The target is the peptidase C39 domain of HlyB, the alpha-hemolysin translocation ATP-binding protein of Escherichia coli O157:H7.

Target sequence: MMSKCSSHNSLYALILLAQYHNITVNAETIRHQYNTHTQDFGVTEWLLAAKSIGLKAKYVEKHFSRLSIISLPALIWRDDGKHYILSRITKDSSRYLVYDPEQHQSLTFSRDEFEKLYQGKVILV

Starting binder, a nanobody of 124 residues: EVQLVESGGGLVQPGGSLRLSCAASGFTLSNNFMSWVRQAPGKGLEWVAVIWPGDGETDYVDSVKGRFTISRDNAKKSLYLQMNSLRAEDTAVYYCARVLLFGPSYGDLLIDVRGQGTLVTVSS

The two are predicted to dock like this:
């Protein structure tokens, strides 16, 4: 299977967020520069990569109850190295729309489902 | 490999109806956030309707609520826009799009695939 979410899903998330903000990105150049063939980025590496391409990014820790007021789309960082891009929360906070850069698909979570996977780490862009 | 092809546009009088179709290939519609967007003459892109992955929740720009209906048929790999009670201000090129990201406004969106568009002209 030729998956686009092989070993570099954090880098792909950076590329998508840069594109969303109209920043031209050469994906191969960034992959080569950061040499992440076997691992995803940590927070520090992601922020350095974002700075290098001109994407303004800030790591914050936010309690789940404060997510409805943050600037979206935002990167939701997981301890296991996986990430989602949180793109939309419904006004009643009943649905959370994310993009999964590993599986190249959009997912919808209920409030309870998202709260379980959310670990408080966010990168605002 | 991934393609979207729109059809069904045309000339229609105010108050009339049209149904736009979008044939999709190379991916599964229900796994994706799909949208109809339009571009009126001299204007930028405006989102019109969205259908969410999975359960198929829908939303519409206020100017078309109650008049337009987005739907999909996964077996036929097709997305549709039923347009009723058409008005002159609905005149635009309509595009079917796969959307990767939406911002706080649906107008701030990242489209990775869209078709060539189909022209809808509403004129007396």
């Amino acid at each position: 299977m030729m998956s686009k979410c092989s070993s570099h899903n954090s880098l792909y998330a950076l590329i998508l967020l840069a594109q969303y903000h109209n920043i031209t990105v050469n994906a191969e150049t960034i992959r080569h520069q950061y040499n992440t063939h076997t691992q995803d980025f940590g927070v520090t590496e992601w922020l350095l990569a974002a700075k290098s391409i001109g994407l303004k990014a800030k790591y914050v820790e936010k309690h789940f109850s404060r997510l409805s007021i943050i600037s979206l789309p935002a990167l939701i960082w997981r301890d296991d190295g996986k990430h989602y891009i949180l793109s939309r929360i419904t006004k009643d906070s009943s649905r959370y729309l994310v993009y999964d850069p590993e599986q190249h698909q959009s997912l919808t979570f209920s409030r309870d489902e998202f709260e379980k996977l959310y670990q408080g780490k966010v990168i605002l862009v | 490999e991934v393609q979207l092809v729109e059809s069904g546009g045309g000339l229609v009088q105010p108050g009339g109806s049209l149904r736009l179709s979008c044939a999709a290939s190379g991916f599964t519609l229900s796994n994706n956030f799909m949208s109809w967007v339009r571009q009126a003459p001299g204007k930028g892109l405006e989102w019109v309707a969205v259908i969410w992955p999975g359960d198929g929740e829908t939303d519409y720009v206020d100017s078309v609520k109650g008049r337009f209906t987005i739907s999909r048929d996964n077996a036929k790999k097709s997305l549709y826009l039923q347009m009723n009670s058409l008005r002159a201000e609905d005149t635009a090129v309509y595009y079917c799009a796969r959307v990767l990201l939406f911002g706080p406004s649906y107008g701030d969106l990242l489209i990775d695939v869209r078709g060539q568009g189909t022209l809808v002209t509403v004129s007396s």

Residues are numbered sequentially along each chain, not by an antibody scheme. All structures and binding effects described here are computed, not measured.

The site spans a helix and a set of neighboring strands. On the helix, target L16, Q19 and Y20 meet the nanobody's CDR3 loop, which also reaches target I85, R88 and Y99 on the strands. CDR1 and CDR2 lie over target L97, and CDR2 extends to target R95, S106 and T108. Each trial edits the working design, the best so far, and is compared with it.

Trial 1 combines N31H in CDR1 with L100Y in CDR3. Binder N31 only grazes target Q105 and S106, while L100 rests against target Y99. The variant ranks far worse and is dropped. No reliable binding pose emerges, so contacts cannot explain the result. A tyrosine may be too bulky beside target Y99, but either edit could be responsible.

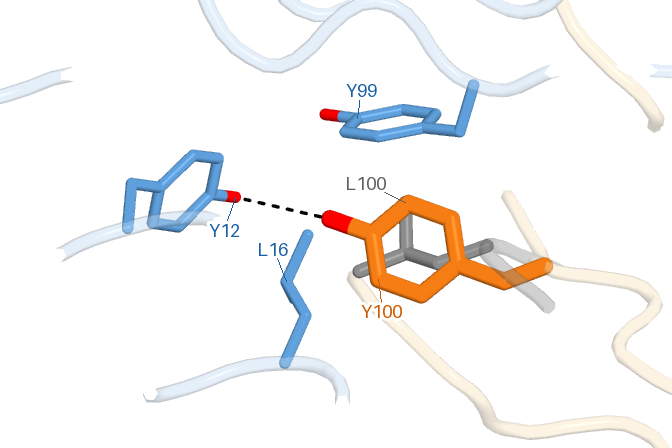
L100Y is shown near target Y12, L16 and Y99, with the old side chain in gray, the new one in orange and target residues in blue. Only one of the repeated predictions is pictured each time, with dashes for its possible hydrogen bonds; some don't hold up in repeat predictions, and the text doesn't count them.

Trial 2 makes the single edit L101S. This CDR3 leucine sits among target L16, Y20, I85 and Y99, between helix and strands. The edit is expected to reduce affinity, and leucine stays. The serine hydrogen-bonds to target R88 and, through its backbone, to S87, but the leucine's packing is gone and binder L110 loses its hold on the helix. The new polar bonds apparently cannot make up for leaving a hydrophobic patch poorly covered.

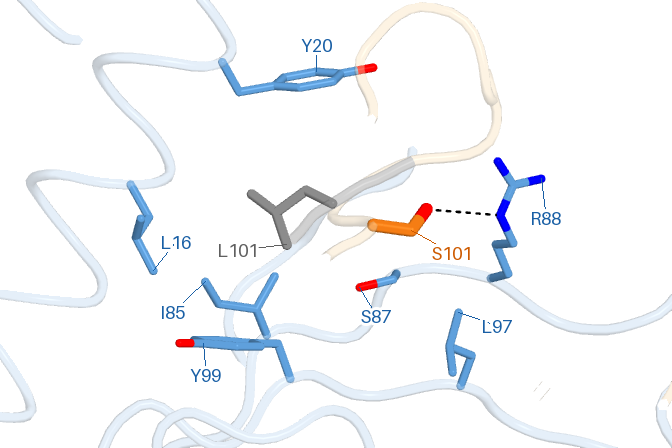
L101S is shown with target L16, Y20, I85, S87, R88, L97 and Y99.

Trial 3 pairs N31T with D108W. Binder N31 lies at the edge of target Q105 and S106, and D108 in CDR3 both leans on target Y20 and forms a backbone hydrogen bond to it. The calculation strongly disfavors the pair, and neither edit is kept. The complex cannot be modelled with confidence. Crowding of the helix by tryptophan is one possible cause, though the edits are not separated.

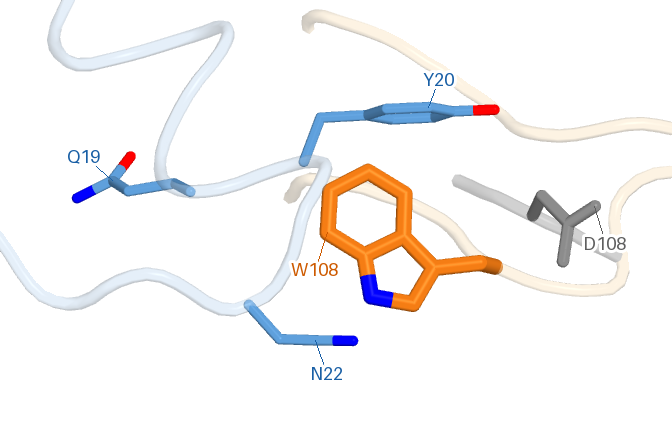
D108W is shown with target Q19, Y20 and N22.

Trial 4 introduces P104L and L109Y in CDR3. Binder P104 brushes target Y20, L72 and R88, and L109 has only slight contact with target Y20. This variant underperforms in silico and is set aside. Both new side chains remain peripheral. Elsewhere, binder E57 gains packing with target R95, but binder P53 loses it with target L97, as does binder D108 with target Y20. The extra bulk seems to disturb the fit while adding no close contact of its own.

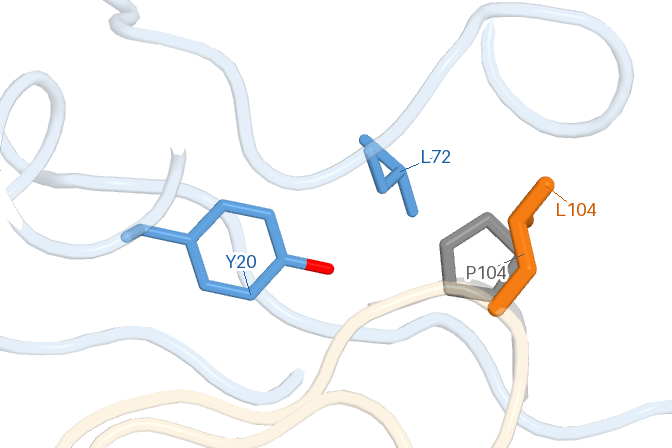
P104L is shown with target Y20 and L72.

Trial 5 tests L110Q, at a CDR3 leucine that lies against target L16 and Q19. The result is expected to be a much weaker binder, so L110 remains. There is no dependable pose to inspect. Since glutamine is similar in size but polar, the likely lesson is that this face of the helix needs a nonpolar partner.

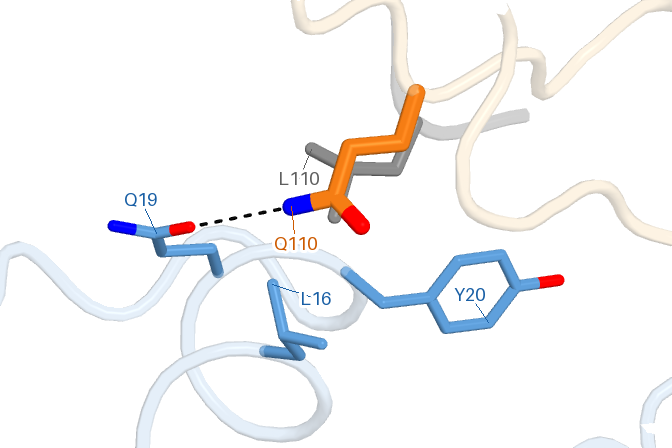
L110Q is shown with target L16, Q19 and Y20.

Trial 6 edits all three loops with F33I, P53N and F102H. Binder F33 and P53 both contact target L97, P53 also meets target S106, and binder F102 skims target S87 and R88. The combination ranks worse and is discarded. N53 hydrogen-bonds to target T108 and the backbone of L107, but I33 no longer reaches target L97 and H102 makes only glancing contacts. Binder G103 also loses its backbone bond to target R88. These losses may outweigh the new bonds, although no one edit can be blamed.

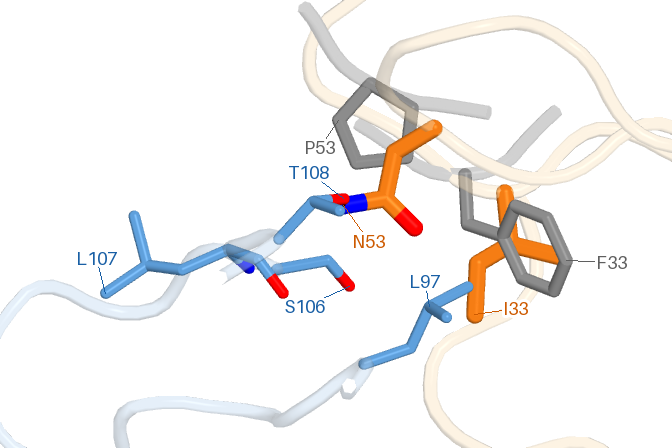
P53N and F33I are shown with target L97, S106, L107 and T108.

Trial 7 brings together Y106W and L110F in CDR3. Binder Y106 has no consistent partner, whereas L110 touches target L16 and Q19. The ranking is about the same, and the working design is unchanged. W106 settles against target R88 and L97, and F110 against target Q19 and Y20, while binder P53 loses its packing. Gains and losses may cancel. In this pairing at least, position 110 tolerates a larger hydrophobic residue.

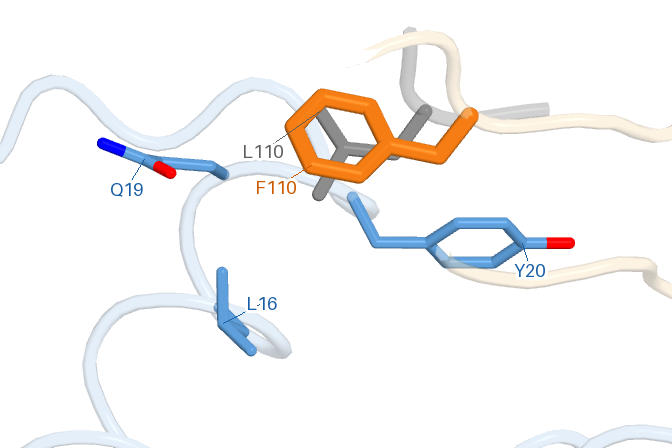
L110F is shown with target L16, Q19 and Y20.

Trial 8 consists of P53Q and F102N. The proline rests on target L97 and S106, and the phenylalanine lightly touches target S87 and R88. The pair is disfavored by the calculation and is not retained. Q53 keeps the proline's partners and hydrogen-bonds to target L107 and T108, while N102 bonds to target S87. However, binder G103 loses its bond to target R88, and binder L110 leaves target L16. Polar groups must shed water to bond across an interface, which may be why these additions do not pay off.

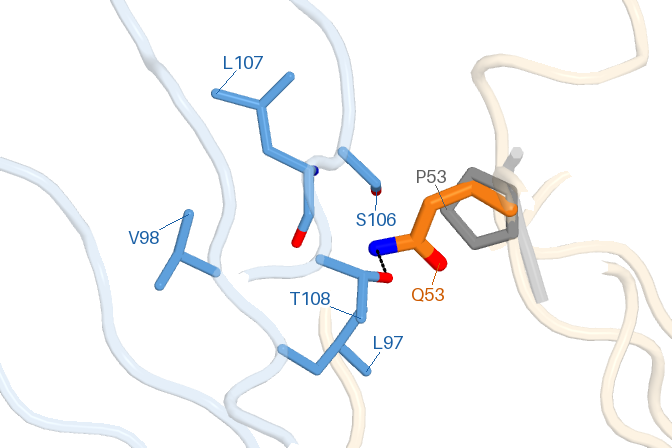
P53Q is shown with target L97, V98, S106, L107 and T108.

Trial 9 applies F33H and P53A. Both old residues lie against target L97, with P53 also on target S106. The variant outperforms the working design in silico and replaces it. H33 covers target L97 and S106, and A53 keeps the S106 contact while making a backbone hydrogen bond to target T108. Binder P104 and Y106 also gain bonds to target R88. Unlike proline, alanine has a backbone NH to donate, which plausibly suits the target strand, but the improvement belongs to the pair.

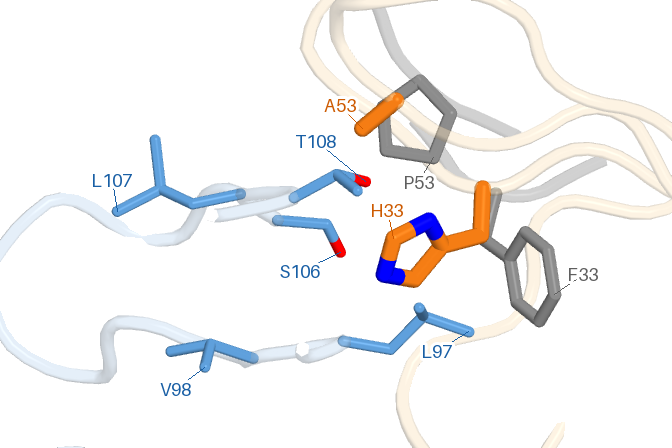
P53A and F33H are shown with target L97, V98, S106, L107 and T108.

Trial 10 combines D55N with F102D. Binder D55 in CDR2 forms a salt bridge with target R95, and F102 now lies against target R88. These edits are expected to reduce affinity sharply, and both are dropped. No trustworthy pose is found. An aspartate near an arginine might seem attractive, but the ring it replaces may be valuable for covering the arginine's nonpolar stem. The loss of charge at position 55 is not tested separately here.

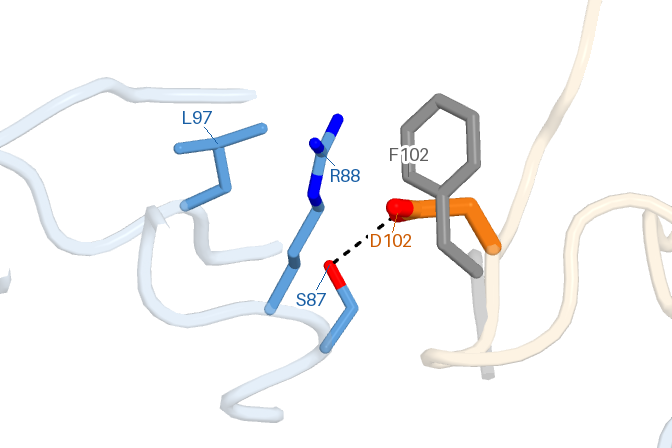
F102D is shown with target S87, R88 and L97.

Trial 11 makes the reversion H33F together with P104S. Binder H33 contacts target L97 and S106, and the backbone of P104 bonds to target R88. The calculation shows no clear preference, so neither edit is adopted. F33 has the same partners as histidine, and S104 bonds to the backbone of target L72. Binder L101 and L110 gain packing, while N31 and G103 lose hydrogen bonds. Either ring seems acceptable at position 33, which hints that alanine 53 matters more in trial 9.

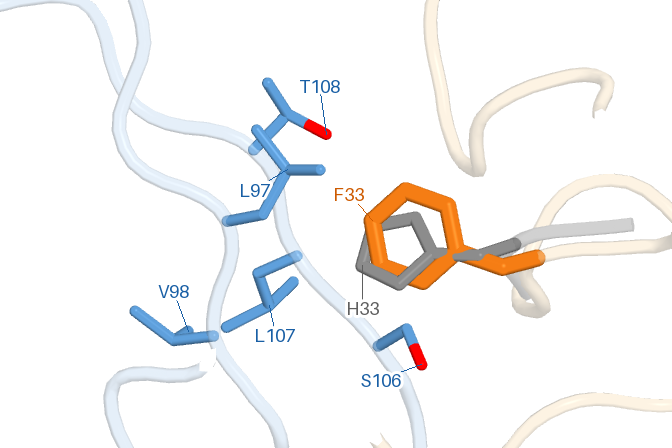
H33F is shown with target L97, V98, S106, L107 and T108.

Trial 12 tests W52F alone. In the working design, this CDR2 tryptophan packs only against target L97. The edit is expected to enhance affinity and is carried forward. Phenylalanine reaches target T90, R95, L97 and T108, and binder L110 regains target L16, although binder P104 and Y106 lose their bonds to target R88. The smaller ring probably seats more easily on the strands in this version of the loop.

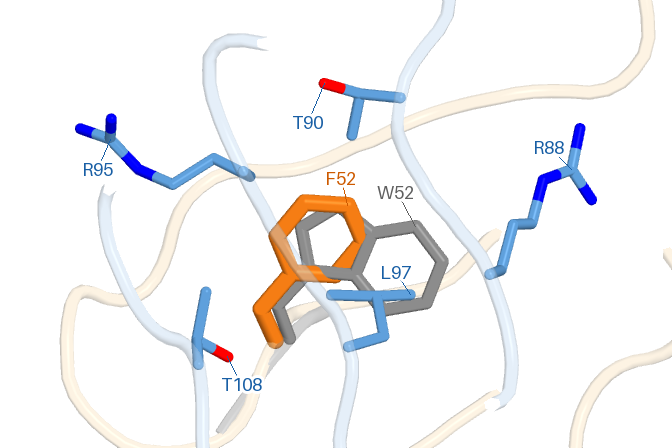
W52F is shown with target R88, T90, R95, L97 and T108.

Trial 13 changes CDR3 with P104F, Y106W and L110M. Binder P104 grazes target Y20 and L72, Y106 leans on target R88, and L110 contacts target L16 and Q19. The variant ranks slightly better and becomes the working design. F104 makes a backbone bond to target R88, W106 spans target R88 and L97, and M110 adds target Y20 to the leucine's partners. Broader packing may explain the small gain, which cannot be assigned to one edit.

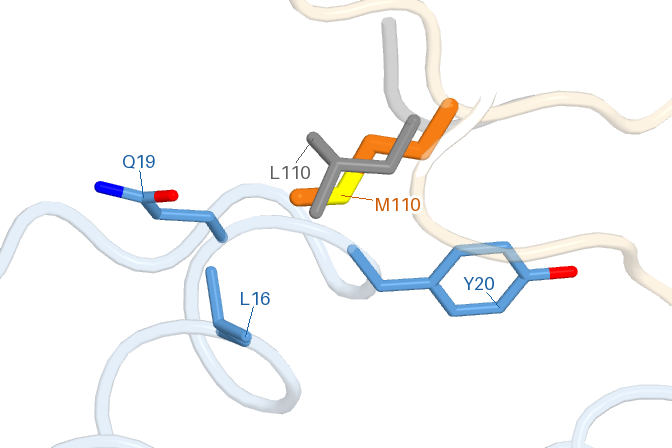
L110M is shown with target L16, Q19 and Y20.

Trial 14 introduces D55L, replacing the aspartate that pairs with target R95 and now also touches target T108. Predicted affinity is essentially unchanged, and D55 is kept. Leucine finds no lasting contact, and binder F52 loses its packing with target R95 and T108. The salt bridge thus seems to contribute little, perhaps because water competes for both charges. This also shifts suspicion in trial 10 toward F102D.

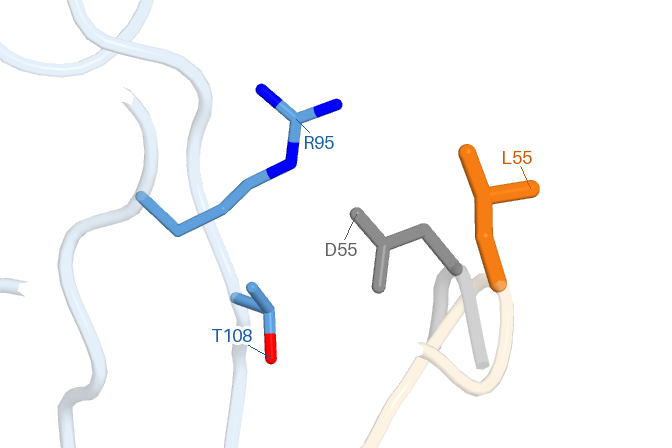
D55L is shown with target R95 and T108.

Trial 15 is the reversion M110L, where methionine lies across target L16, Q19 and Y20. The two designs rank about equally, so methionine stays. Leucine keeps target L16 and Q19, and binder D108 picks up packing with target Y20. Taken with the glutamine and phenylalanine variants, this suggests that hydrophobic character matters more than exact shape at position 110.

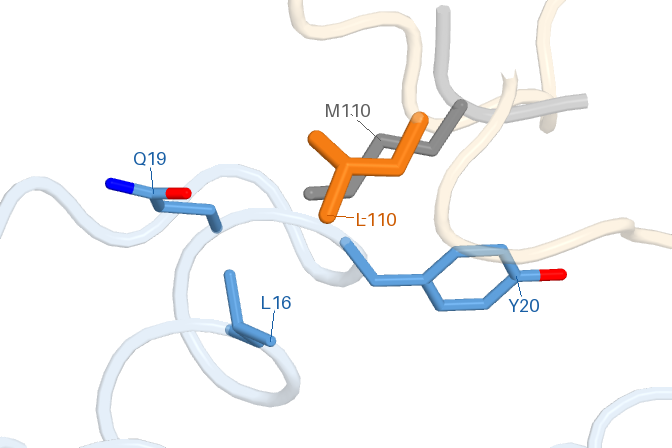
M110L is shown with target L16, Q19 and Y20.

Trial 16 makes the edit N32L in CDR1, where asparagine only just reaches target S106. It underperforms by a wide margin in silico and is rejected. Leucine packs against target Y99 and Q105, but binder N31 loses its hydrogen bond to Q105, binder H33 leaves target L97, and binder F52 leaves target T90. The leucine appears to win its contacts by shifting CDR1 and CDR2 away from their existing partners.

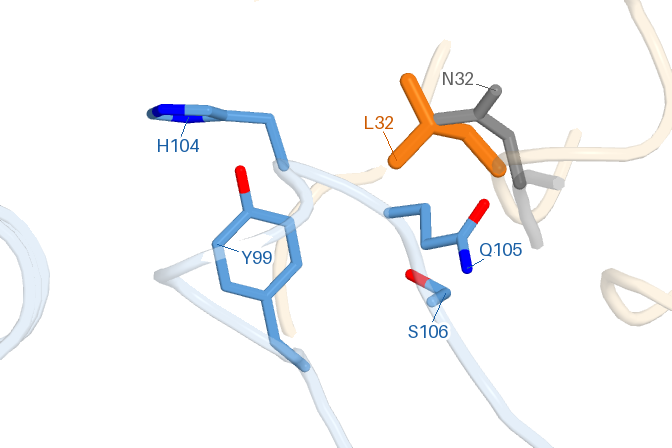
N32L is shown with target Y99, H104, Q105 and S106.

Trial 17 pairs N32F with F104A. Binder N32 has marginal contact with target S106, and F104 bonds to target R88 through its backbone. The calculation favors this variant, and both edits are kept. F32 rests on target Q105 without the losses seen with leucine, and A104 preserves the backbone bond, which needs no large side chain. A flat ring may fit at position 32 where a branched chain does not, although neither edit is tested alone.

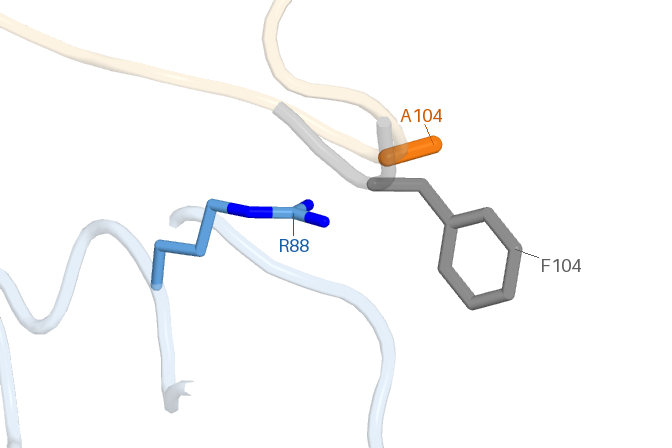
F104A is shown with target R88.

The design from trial 17 is the best overall. It differs from the start by N32F, F33H, W52F, P53A, P104A, Y106W and L110M, ranks far better, and has a confidently predicted interface.

Final sequence: EVQLVESGGGLVQPGGSLRLSCAASGFTLSNFHMSWVRQAPGKGLEWVAVIFAGDGETDYVDSVKGRFTISRDNAKKSLYLQMNSLRAEDTAVYYCARVLLFGASWGDLMIDVRGQGTLVTVSS

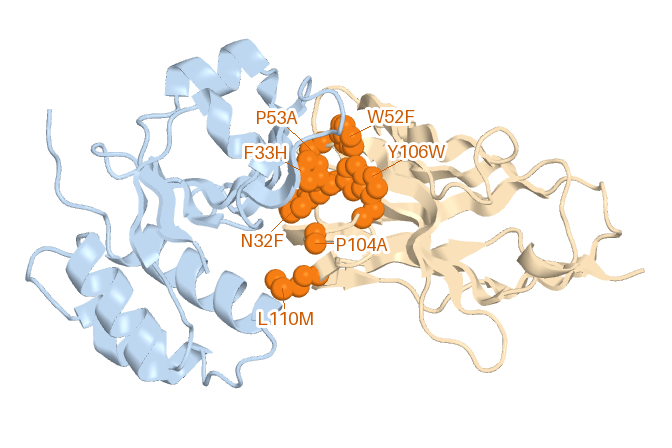
The final complex is shown with the target in pale blue, the binder in pale orange and the side chains that differ from the start as orange spheres.

Against this target, the predictions favor hydrophobic cover for the helix and the strand beside it. Binder L101 lies against target Y20 and I85, with leucine or methionine at binder position 110 against target L16 and Q19. Nearby, binder L100 meets target Y99, and binder F102 and W106 cover target R88 and L97, though their separate contributions are not isolated. Binder positions 102 to 104 bond to target S87 and R88 through the backbone, so alanine suffices at 104.

Along the strands, the calculation prefers single rings: phenylalanine over tryptophan at binder position 52, and histidine or phenylalanine at 33, both on target L97. In the combinations tried, it also favors alanine at 53, with its backbone bonded to target T108, and phenylalanine at 32, beside a binder N31 that bonds to target Q105 and S106. The salt bridge from binder D55 appears dispensable.

The predictions disfavor the polar replacements tried at binder positions 101 and 110, and leucine at 32. Variants with a more polar residue at 102, an amide at 53, or a large aromatic at 100 or 108 also rank worse, although always alongside other edits. A new contact tends to be favored only when the main packing around it survives.